# Reading a nanobody interface on a DUF6673 domain-containing protein

The target is a DUF6673 domain-containing protein from Anaerotruncus, and the binder is a nanobody.

Target sequence: MVKKFEFGSSRLDLDIAGNTFSISVADAGLAERLSRFGEEAIERSQNIRESEDVARQLAEACDFCDRTLDGVLGGGASEKIFSGREKDLFERIEVMNFLIDEINAFRAERLQKYSPNRAARRVKK

Starting design, the first reference: QVQLVESGGALVQPGGSLRLSCAASGFSVIFFRMRWYRQAPGKEREWVAGMGPLDGGTSYEDSVKGRFTISRDDARNTVYLQMNSLKPEDTAVYYCNVNVALNYWGQGTQVTVSS

This is the structural model for those sequences.
């Protein structure tokens, strides 16, 4: 009897605003990119709160979100997602939250394959 | 530097009300999904309520719907949990949470519902 090992999929498929994307959640660069996004997003949110140039800070925050989306989902992703829409930070925050939640949920599901009694609960909200 | 500080936990009688506060610093709460969790002795931490960024709406765990209300004061950078019709089963340490690729937690505030 031959013992087999087969690799499970590390790819997460997403539909965002009618656009499809496929990413590898096993990529160490993804984890590092998301961590840096979180740290910078926190700093930017404080700067917006304390800034007298709110319009500039909001526009720069939009550009930052777009660069992060393009880095995670692939070049041109932000243009596809926001095609025909105004530069709106709130929409970008919603998309980033969706993306982060789905990545975390997918990672939790992969961990559950090896330790179902100890698997982390999915974060949906 | 991100910090979440919960307050308002107390001993209350069944049927009573309590308002918890989560004062945030180092970031602006309006831009992130803010959540309340609770942990009773010997149990896993469980989600209680959430508030999406901006006007993204609120959500509640089934056992607290209609009794608990999450809200936000943007000027004070503070999130609240109004808890009404409290039951002994609501006894727990309550935690404020924000997740932006990393989870940030407060120290917790103890709520005890007892006669």
């Amino acid at each position: 009897m031959v013992k087999k090992f087969e690799f499970g999929s590390s790819r997460l498929d997403l539909d965002i605003a009618g656009n499809t994307f496929s990413i590898s959640v096993a990529d160490a660069g993804l984890a590092e990119r998301l961590s840096r996004f979180g740290e910078e997003a926190i700093e930017r949110s404080q700067n917006i709160r304390e800034s007298e140039d709110v319009a500039r800070q909001l526009a720069e925050a939009c550009d930052f979100c777009d660069r992060t989306l393009d880095g995670v989902l692939g070049g041109g992703a932000s243009e596809k997602i926001f095609s025909g829409r105004e530069k709106d930070l709130f929409e970008r925050i919603e998309v980033m939250n969706f993306l982060i939640d789905e990545i975390n949920a997918f990672r939790a599901e992969r961990l559950q394959k090896y330790s179902p009694n100890r698997a982390a609960r999915r974060v949906k909200k | 530097q991100v910090q979440l500080v919960e307050s308002g936990g107390a001993l209350v009688q069944p049927g009573g009300s309590l308002r918890l506060s989560c004062a945030a610093s180092g970031f602006s709460v309006i831009f992130f999904r803010m959540r309340w969790y609770r942990q009773a002795p010997g149990k896993e931490r469980e989600w209680v309520a959430g508030m999406g960024p901006l006007d993204g709406g609120t959500s509640y765990e089934d056992s607290v719907k209609g009794r608990f209300t999450i809200s936000r004061d943007d000027a004070r950078n503070t999130v609240y949990l109004q808890m009404n019709s409290l039951k002994p089963e609501d006894t727990a340490v309550y935690y404020c949470n924000v997740n932006v690729a990393l989870n940030y937690w407060g120290q917790g505030t103890q709520v005890t519902v007892s006669s």

Every structure and every outcome described here is computed, not measured at the bench. Residues are numbered sequentially along each chain as shown.

## CDR2 and the target's Phe90

Q: Should p.Leu54Glu, made together with p.Leu102Ser, be avoided? Leu54 sits in CDR2 and lies against the target's Phe90. Leu102, in CDR3, has no steady contact with the target.

A: No, the pair boosts predicted binding by a large margin and becomes the reference. Glu54 still rests on Phe90, Ser102 still reaches nothing steadily, and the binder's Pro53 now touches Phe90 too. That extra contact may help, but the contacts don't explain so large a gain, and this step can't divide the credit between the two mutations.

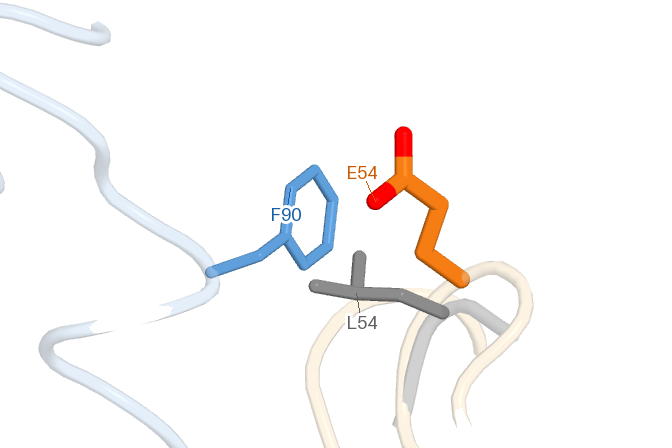
Close-up of p.Leu54Glu beside the target's Phe90, with the old side chain in gray, the new one in orange and the target in blue. Throughout, dashed lines are the polar contacts of just the one model drawn; a bond that most other predictions lack is treated as absent in the text.

Q: I'm planning to introduce p.Glu54Ile and p.Ile30Gly. What happens to binding? Glu54 lies on the target's Phe90, and Ile30, in CDR1, only grazes the same residue.

A: Predicted binding decreases sharply, so the reference stays. Ile54 keeps Phe90 and adds the target's Ile93, while Gly30 touches nothing steadily. Elsewhere, the binder's Phe31 and Pro53 both lose Phe90, and the Ser59 side chain loses its hydrogen bond to the backbone of the target's Lys125. A new hydrogen bond from the Ser28 side chain to the backbone of Ser45 doesn't make up for this. The thinner cover over Phe90 probably matters, though neither mutation can be blamed alone.

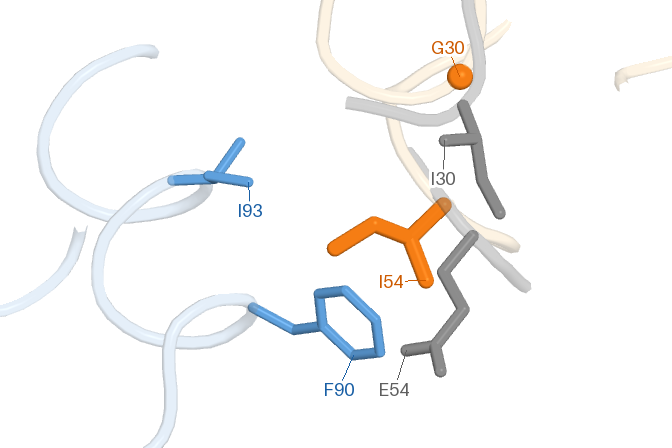
Close-up of p.Glu54Ile and p.Ile30Gly, with the target's Phe90 and Ile93.

## CDR1, from Ile42 to Asp101

Q: Could p.Arg33Tyr weaken the interaction with the target? Arg33 is in CDR1, and its positive charge forms a salt bridge with the target's Asp101.

A: Unlikely; predicted binding should stay similar, and the reference is unchanged. Tyr33 can't form that salt bridge and finds no steady contact of its own. The binder's Ile30 gains Phe90, while Ser59 loses its hydrogen bond to Lys125. One plausible reason for the tolerance is that the neighboring Arg35 still offers Asp101 a positive partner.

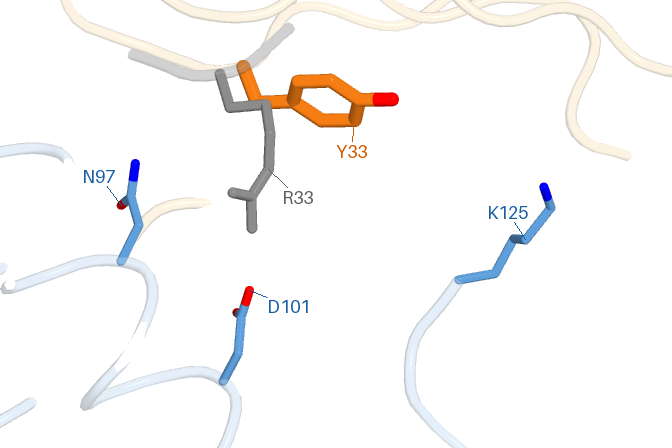
Close-up of p.Arg33Tyr, with the target's Asn97, Asp101 and Lys125.

Q: What is the expected affinity change for the p.Phe27Trp variant? Phe27, near the start of CDR1, lies against the target's Ile42.

A: None to speak of, so the reference carries on as it is. Trp27 covers Ile42 as well, and its backbone gains a hydrogen bond to the target's Gln46. The likely reason for so little change is that one large aromatic side chain replaces another against the same greasy residue.

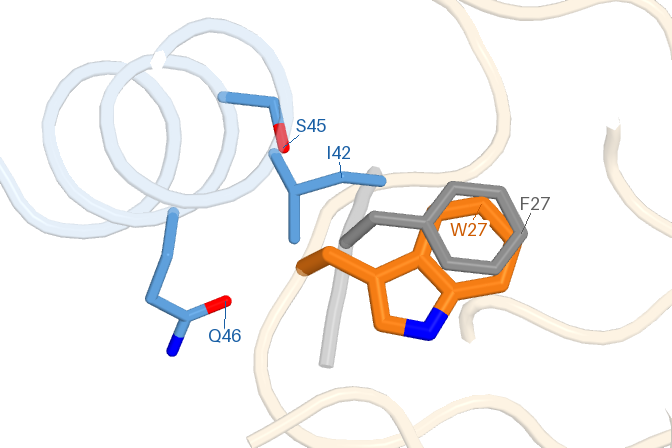
Close-up of p.Phe27Trp, with the target's Ile42, Ser45 and Gln46.

Q: Should p.Phe27Arg combined with p.Arg35Lys be avoided? Phe27 covers the target's Ile42. Arg35, further along CDR1, pairs with Asp101 through a salt bridge and also rests on Val123.

A: Yes, predicted binding drops a long way, and the reference is kept. The model no longer settles on a trustworthy way of docking, so there are no new contacts to interpret. Lys35 keeps the positive charge, whereas Arg27 puts a charge where an aromatic ring met Ile42. That makes Arg27 the likelier culprit, but the two are not tested apart.

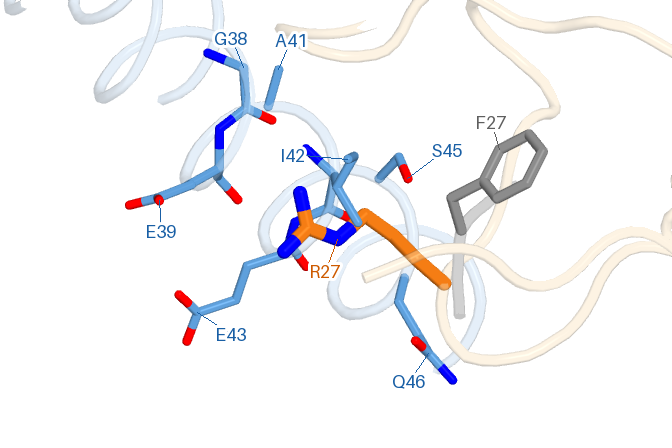
Close-up of p.Phe27Arg laid onto the earlier design's pose, with the target's Gly38, Glu39, Ala41, Ile42, Glu43, Ser45 and Gln46.

## Positions 53, 26 and 31 around Phe90 and Ile93

Q: I'm planning to introduce p.Arg35Asp and p.Pro53Tyr. What happens to binding? Arg35 holds its salt bridge with the target's Asp101 and touches Val123. Pro53, in CDR2, lies on Phe90 and Ile93.

A: Predicted binding stays put, and so does the reference. Asp35 has no steady contact, and Arg33 loses its own salt bridge with Asp101. Tyr53 keeps Ile93, swaps Phe90 for Glu94, and the Ser59 hydrogen bond to Lys125 disappears. These losses would suggest a weaker design, so the contacts don't explain the result; one mutation may be offsetting the other.

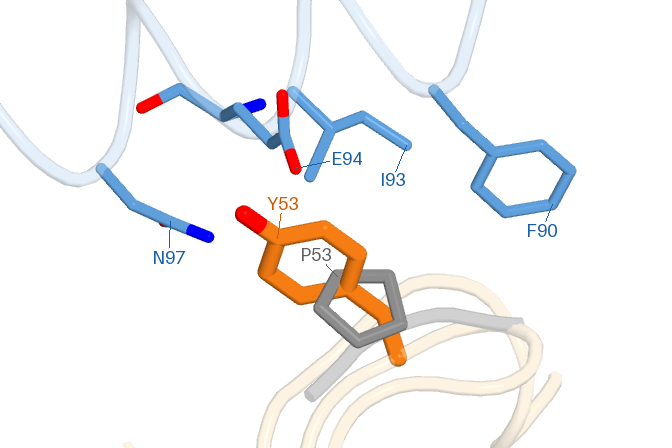
Close-up of p.Pro53Tyr, with the target's Phe90, Ile93, Glu94 and Asn97.

Q: Could p.Gly26Asp weaken the interaction with the target? Gly26 opens CDR1 and makes only slight contact with the target's Ile42 and Gln46.

A: Unlikely; it should strengthen it. The predicted gain is clear, and Asp26 joins the reference. Its own contacts stay as light as before. Ile30 of the binder now meets Phe90, while Ser59 gives up its hydrogen bond to Lys125. With one contact gained and one lost, the interface offers no firm reason for the improvement.

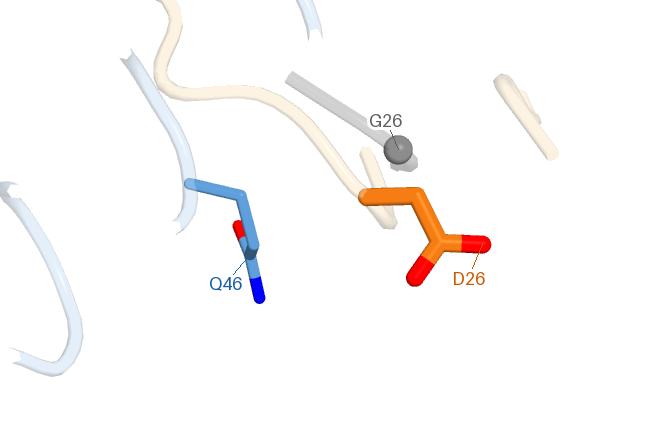
Close-up of p.Gly26Asp, with the target's Gln46.

Q: What is the expected affinity change for the p.Phe31Leu variant? Phe31 is the busiest residue of CDR1, touching the target's Ser45, Ile48, Leu58, Leu89, Phe90 and Ile93.

A: A large decrease, by prediction, and Phe31 stays in the reference. The model finds no dependable pose for the variant. Leucine is also nonpolar, but it is smaller and has no aromatic ring, so it probably can't fill the space among so many partners.

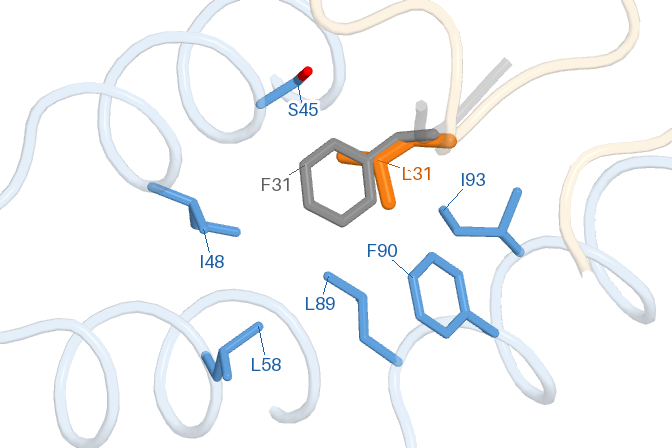
Close-up of p.Phe31Leu, with the target's Ser45, Ile48, Leu58, Leu89, Phe90 and Ile93.

Q: Should p.Pro53Ala be avoided? Pro53 in CDR2 rests on the target's Phe90 and Ile93.

A: Yes, predicted binding drops, plainly though not drastically, and the reference keeps Pro53. Ala53 still meets Phe90 but no longer reaches Ile93. The smaller side chain probably leaves too little nonpolar surface to cover both.

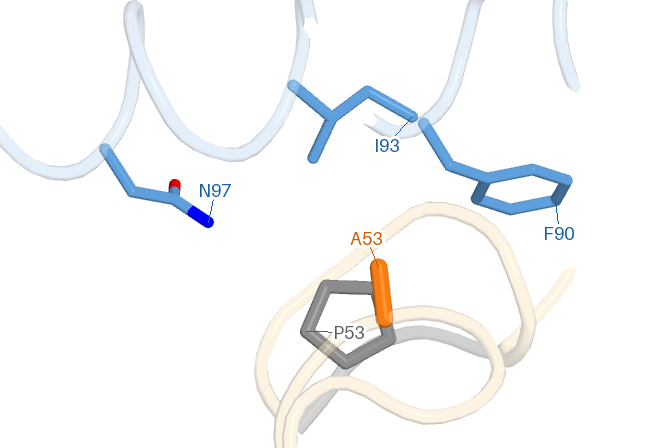
Close-up of p.Pro53Ala, with the target's Phe90, Ile93 and Asn97.

## Position 35 and its surroundings

Q: I'm planning to introduce p.Arg35Phe. What happens to binding? In the current reference, the Arg35 side chain hydrogen-bonds to the backbone of the target's Lys125.

A: Predicted binding increases clearly, and Phe35 enters the reference. The new ring lies against the target's Ala119 and Ala120. Backbone hydrogen bonds from the binder's Asp74 and Ala75 to the target's Arg49 are lost, yet the design still comes out ahead. A nonpolar ring probably suits this pair of alanines better than a charged side chain does.

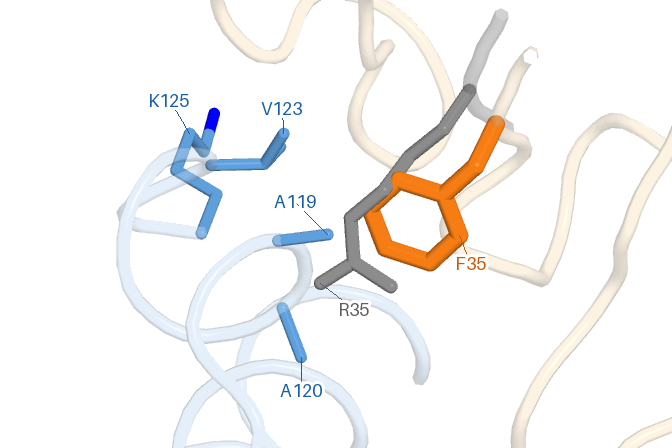
Close-up of p.Arg35Phe, with the target's Ala119, Ala120, Val123 and Lys125.

Q: Could p.Pro53Val weaken the interaction with the target? Pro53 again covers the target's Phe90 and Ile93.

A: Unlikely; predicted affinity should stay similar, and the reference doesn't change. Val53 touches the same two residues. It is nonpolar and bulkier than alanine, which probably lets it hold on to Ile93.

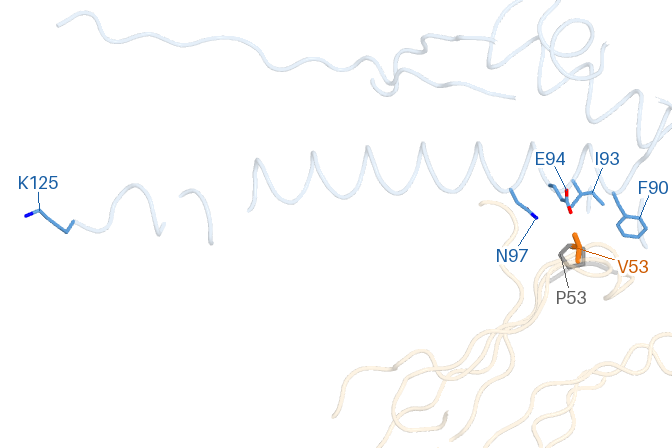
Close-up of p.Pro53Val, with the target's Phe90, Ile93, Glu94, Asn97 and Lys125.

Q: What is the expected affinity change for the p.Asp26Gly variant? This mutation restores the starting residue at a position that only brushes the target's Ile42 and Gln46.

A: None to speak of, so Asp26 remains in the reference. Gly26 makes the same light contacts, and the backbones of Asp74 and Ala75 recover their hydrogen bonds to the target's Arg49. The benefit predicted earlier for Asp26 therefore doesn't show up in reverse now that Phe35 is present, and it deserves some caution.

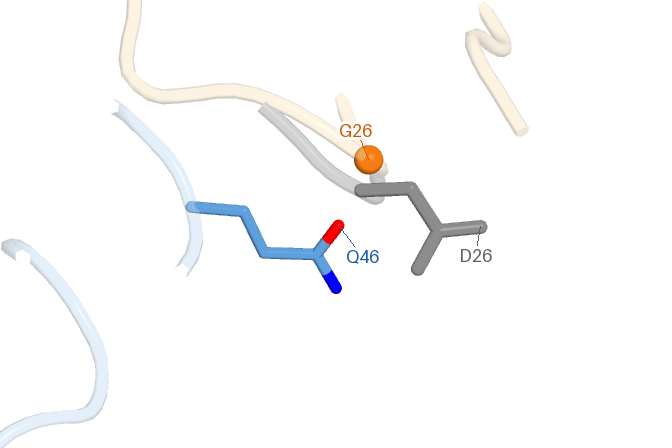
Close-up of p.Asp26Gly, with the target's Gln46.

## CDR2, positions 54 and 57

Q: Should p.Glu54Leu be avoided? Glu54 lies along the target's Phe90, and leucine is the residue the starting design had here.

A: Not necessarily; it's predicted to be neutral, and the reference keeps Glu54. Leu54 touches Phe90 just as Glu54 does, so contact with the ring probably matters more here than charge. The result also suggests that Glu54 alone doesn't account for the large gain of the first step, although the rest of the design has changed since then.

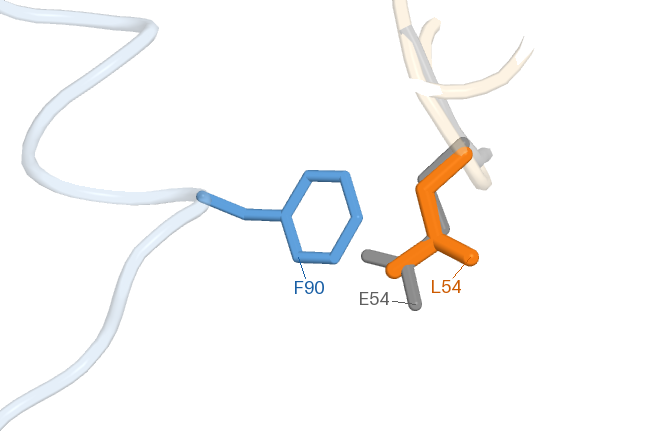
Close-up of p.Glu54Leu, with the target's Phe90.

Q: I'm planning to introduce p.Gly57Asn. What happens to binding? Gly57, late in CDR2, comes only marginally close to the target's Val123.

A: Predicted binding stays put, and the reference stands. Asn57 makes no steady contact. There is little here to lose, which probably explains why a larger, polar side chain makes no difference.

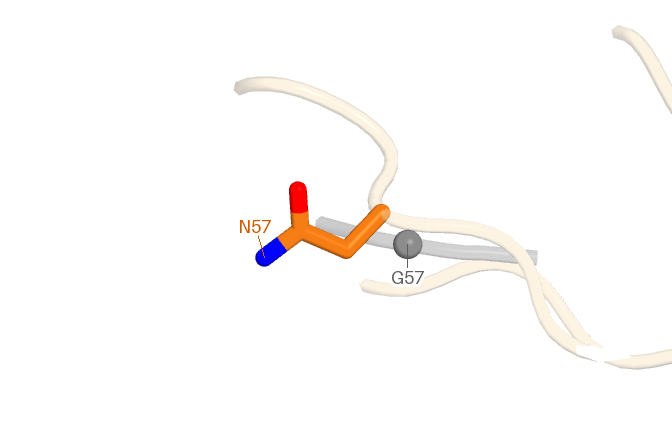
Close-up of p.Gly57Asn, where no target residue is close enough to be drawn.

## The start of CDR1, near Ser45

Q: Could p.Asp26Gly together with p.Ser28Pro weaken the interaction with the target? Asp26 has its slight contacts with Ile42 and Gln46. Ser28 forms a backbone hydrogen bond to the target's Ser45 and also touches Ser45 and Arg49.

A: Yes, it likely weakens it severely, and the reference is retained. No reliable pose emerges. Gly26 alone is predicted to be neutral in this same reference, so suspicion falls on Pro28, whose rigid ring limits how the backbone can sit and bond.

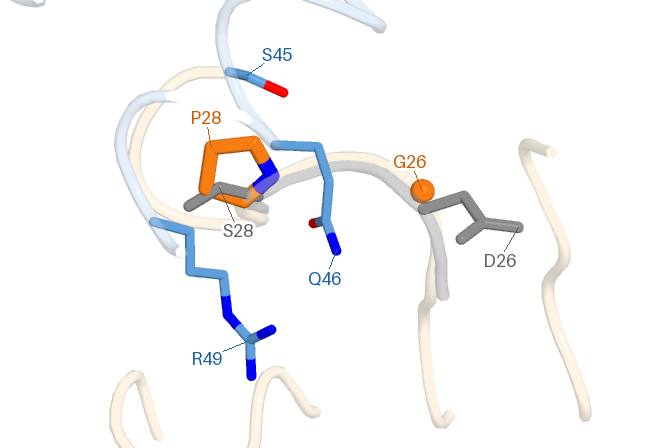
Close-up of p.Ser28Pro and p.Asp26Gly laid onto the earlier design's pose, with the target's Ser45, Gln46 and Arg49.

Q: What is the expected affinity change for the p.Ser28Pro variant? This time the mutation is alone, at the residue whose backbone bonds to the target's Ser45.

A: A large decrease is predicted, and Ser28 stays in the reference. The binder shifts on the target, Pro28 ends up against Arg67, and the backbone hydrogen bond from Phe27 to Gln46 is lost. Proline alone is enough to do the damage, probably because it can't keep the backbone contact serine makes.

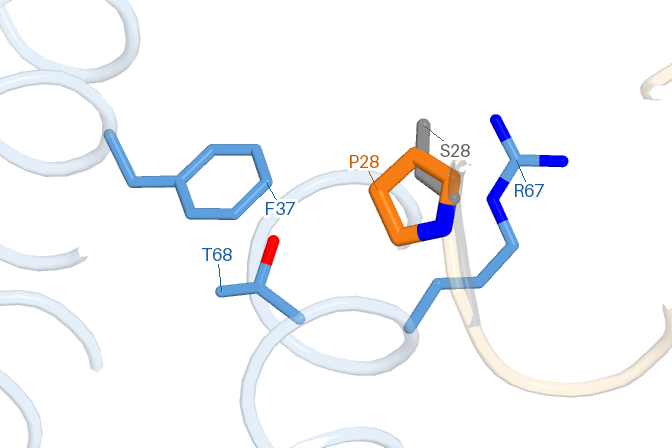
Close-up of p.Ser28Pro with the old binder laid onto the new pose, and the target's Phe37, Arg67 and Thr68.

Q: Should p.Asp26Ser with p.Glu54Asn be avoided? Asp26 lightly meets the target's Ile42 and Gln46, and Glu54 lies on Phe90.

A: Not necessarily; the pair is predicted to be neutral, and the reference is unchanged. Ser26 and Asn54 keep the contacts of the residues they replace. Both swaps remove a negative charge, so charge is probably not essential at either place.

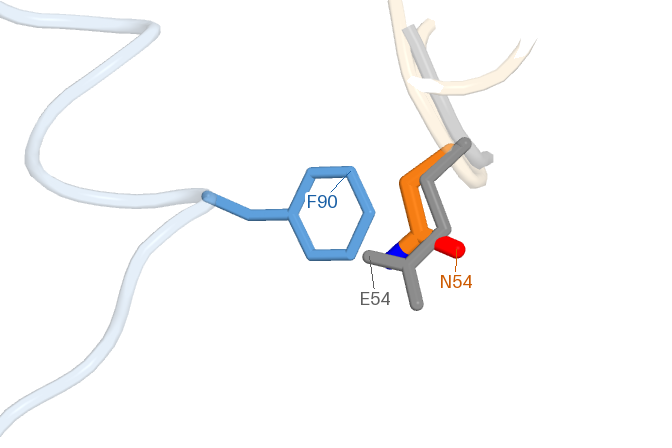
Close-up of p.Glu54Asn, with the target's Phe90.

## CDR3 and the edge of CDR2

Q: I'm planning to introduce p.Tyr104Asp. What happens to binding? Tyr104, in CDR3, sits at the margin of the interface, in light contact with the target's Glu39 and Ile42.

A: Predicted binding decreases sharply, and the reference keeps Tyr104. The model gives no dependable pose. Aspartate removes the aromatic ring and brings a negative charge toward Glu39, which is also negative, so repulsion is a plausible cause. Light contact evidently doesn't mean that a position is free to change.

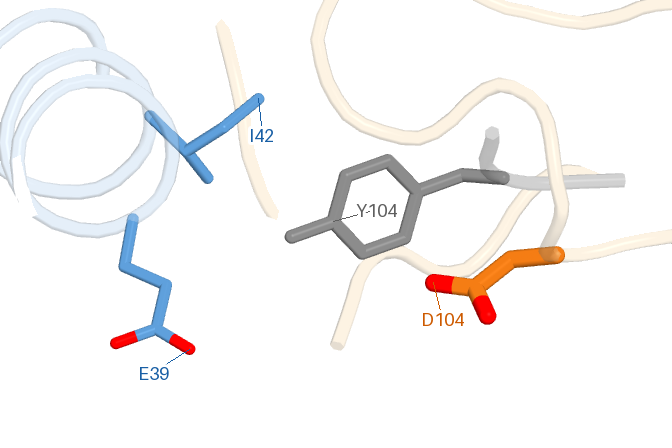
Close-up of p.Tyr104Asp laid onto the earlier design's pose, with the target's Glu39 and Ile42.

Q: Could p.Gly52Glu weaken the interaction with the target? Gly52, in CDR2, has only a faint contact with the target's Val123.

A: Unlikely; predicted affinity should stay similar, and the reference holds. Glu52 lightly meets Lys124 instead. The charges are opposite, but so slight a contact probably adds little.

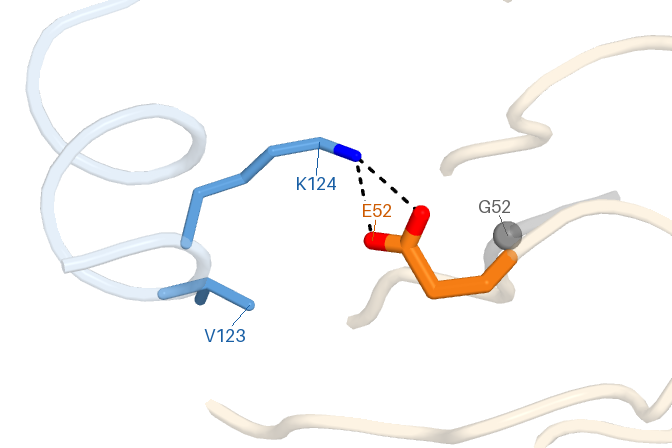
Close-up of p.Gly52Glu, with the target's Val123 and Lys124.

## The best design and what this target wants

The overall best design is the starting nanobody with p.Leu54Glu, p.Leu102Ser, p.Gly26Asp and p.Arg35Phe. It is predicted to bind far better than the start.

Final design: QVQLVESGGALVQPGGSLRLSCAASDFSVIFFRMFWYRQAPGKEREWVAGMGPEDGGTSYEDSVKGRFTISRDDARNTVYLQMNSLKPEDTAVYYCNVNVASNYWGQGTQVTVSS

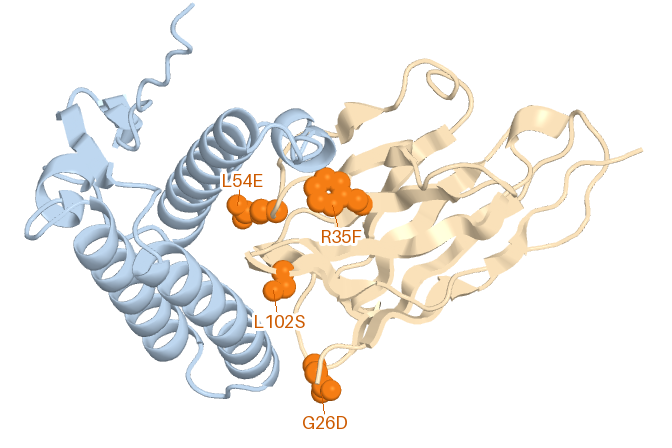
The whole final complex, with the target in pale blue, the binder in pale orange and the side chains that differ from the start as orange spheres.

The predictions favor a binder that covers the target's nonpolar helical surface with well-fitted nonpolar side chains. Position 31 is the center of this: phenylalanine reaches Ser45, Ile48, Leu89, Phe90 and Ile93 in the final model, and even leucine is a poor substitute. Position 27 wants a large aromatic residue against Ile42. Phenylalanine and tryptophan both serve, and arginine is best avoided, though it was tried only alongside a change at 35.

Position 53 needs enough nonpolar bulk to span Phe90 and Ile93. Proline and valine manage it, while alanine falls short. Position 35 favors phenylalanine over arginine, against Ala119 and Ala120. Position 28 should keep serine and its backbone hydrogen bond to Ser45, and proline should be avoided there. Position 104 should keep tyrosine, and a negative charge near Glu39 looks risky.

Other positions are more forgiving. Position 54 accepts glutamate, leucine and, alongside a change at 26, asparagine, all resting on Phe90. Isoleucine appeared only in a failing pair, so its own effect is unclear. Positions 26, 52 and 57 tolerate the changes tried singly in the later references, although aspartate at 26 once looked helpful. Serine at 102 came in with a large gain but was never tested alone. Arg33 forms a salt bridge with Asp101 in the final model, yet tyrosine was neutral there while Arg35 was still present, so its value beside Phe35 remains open.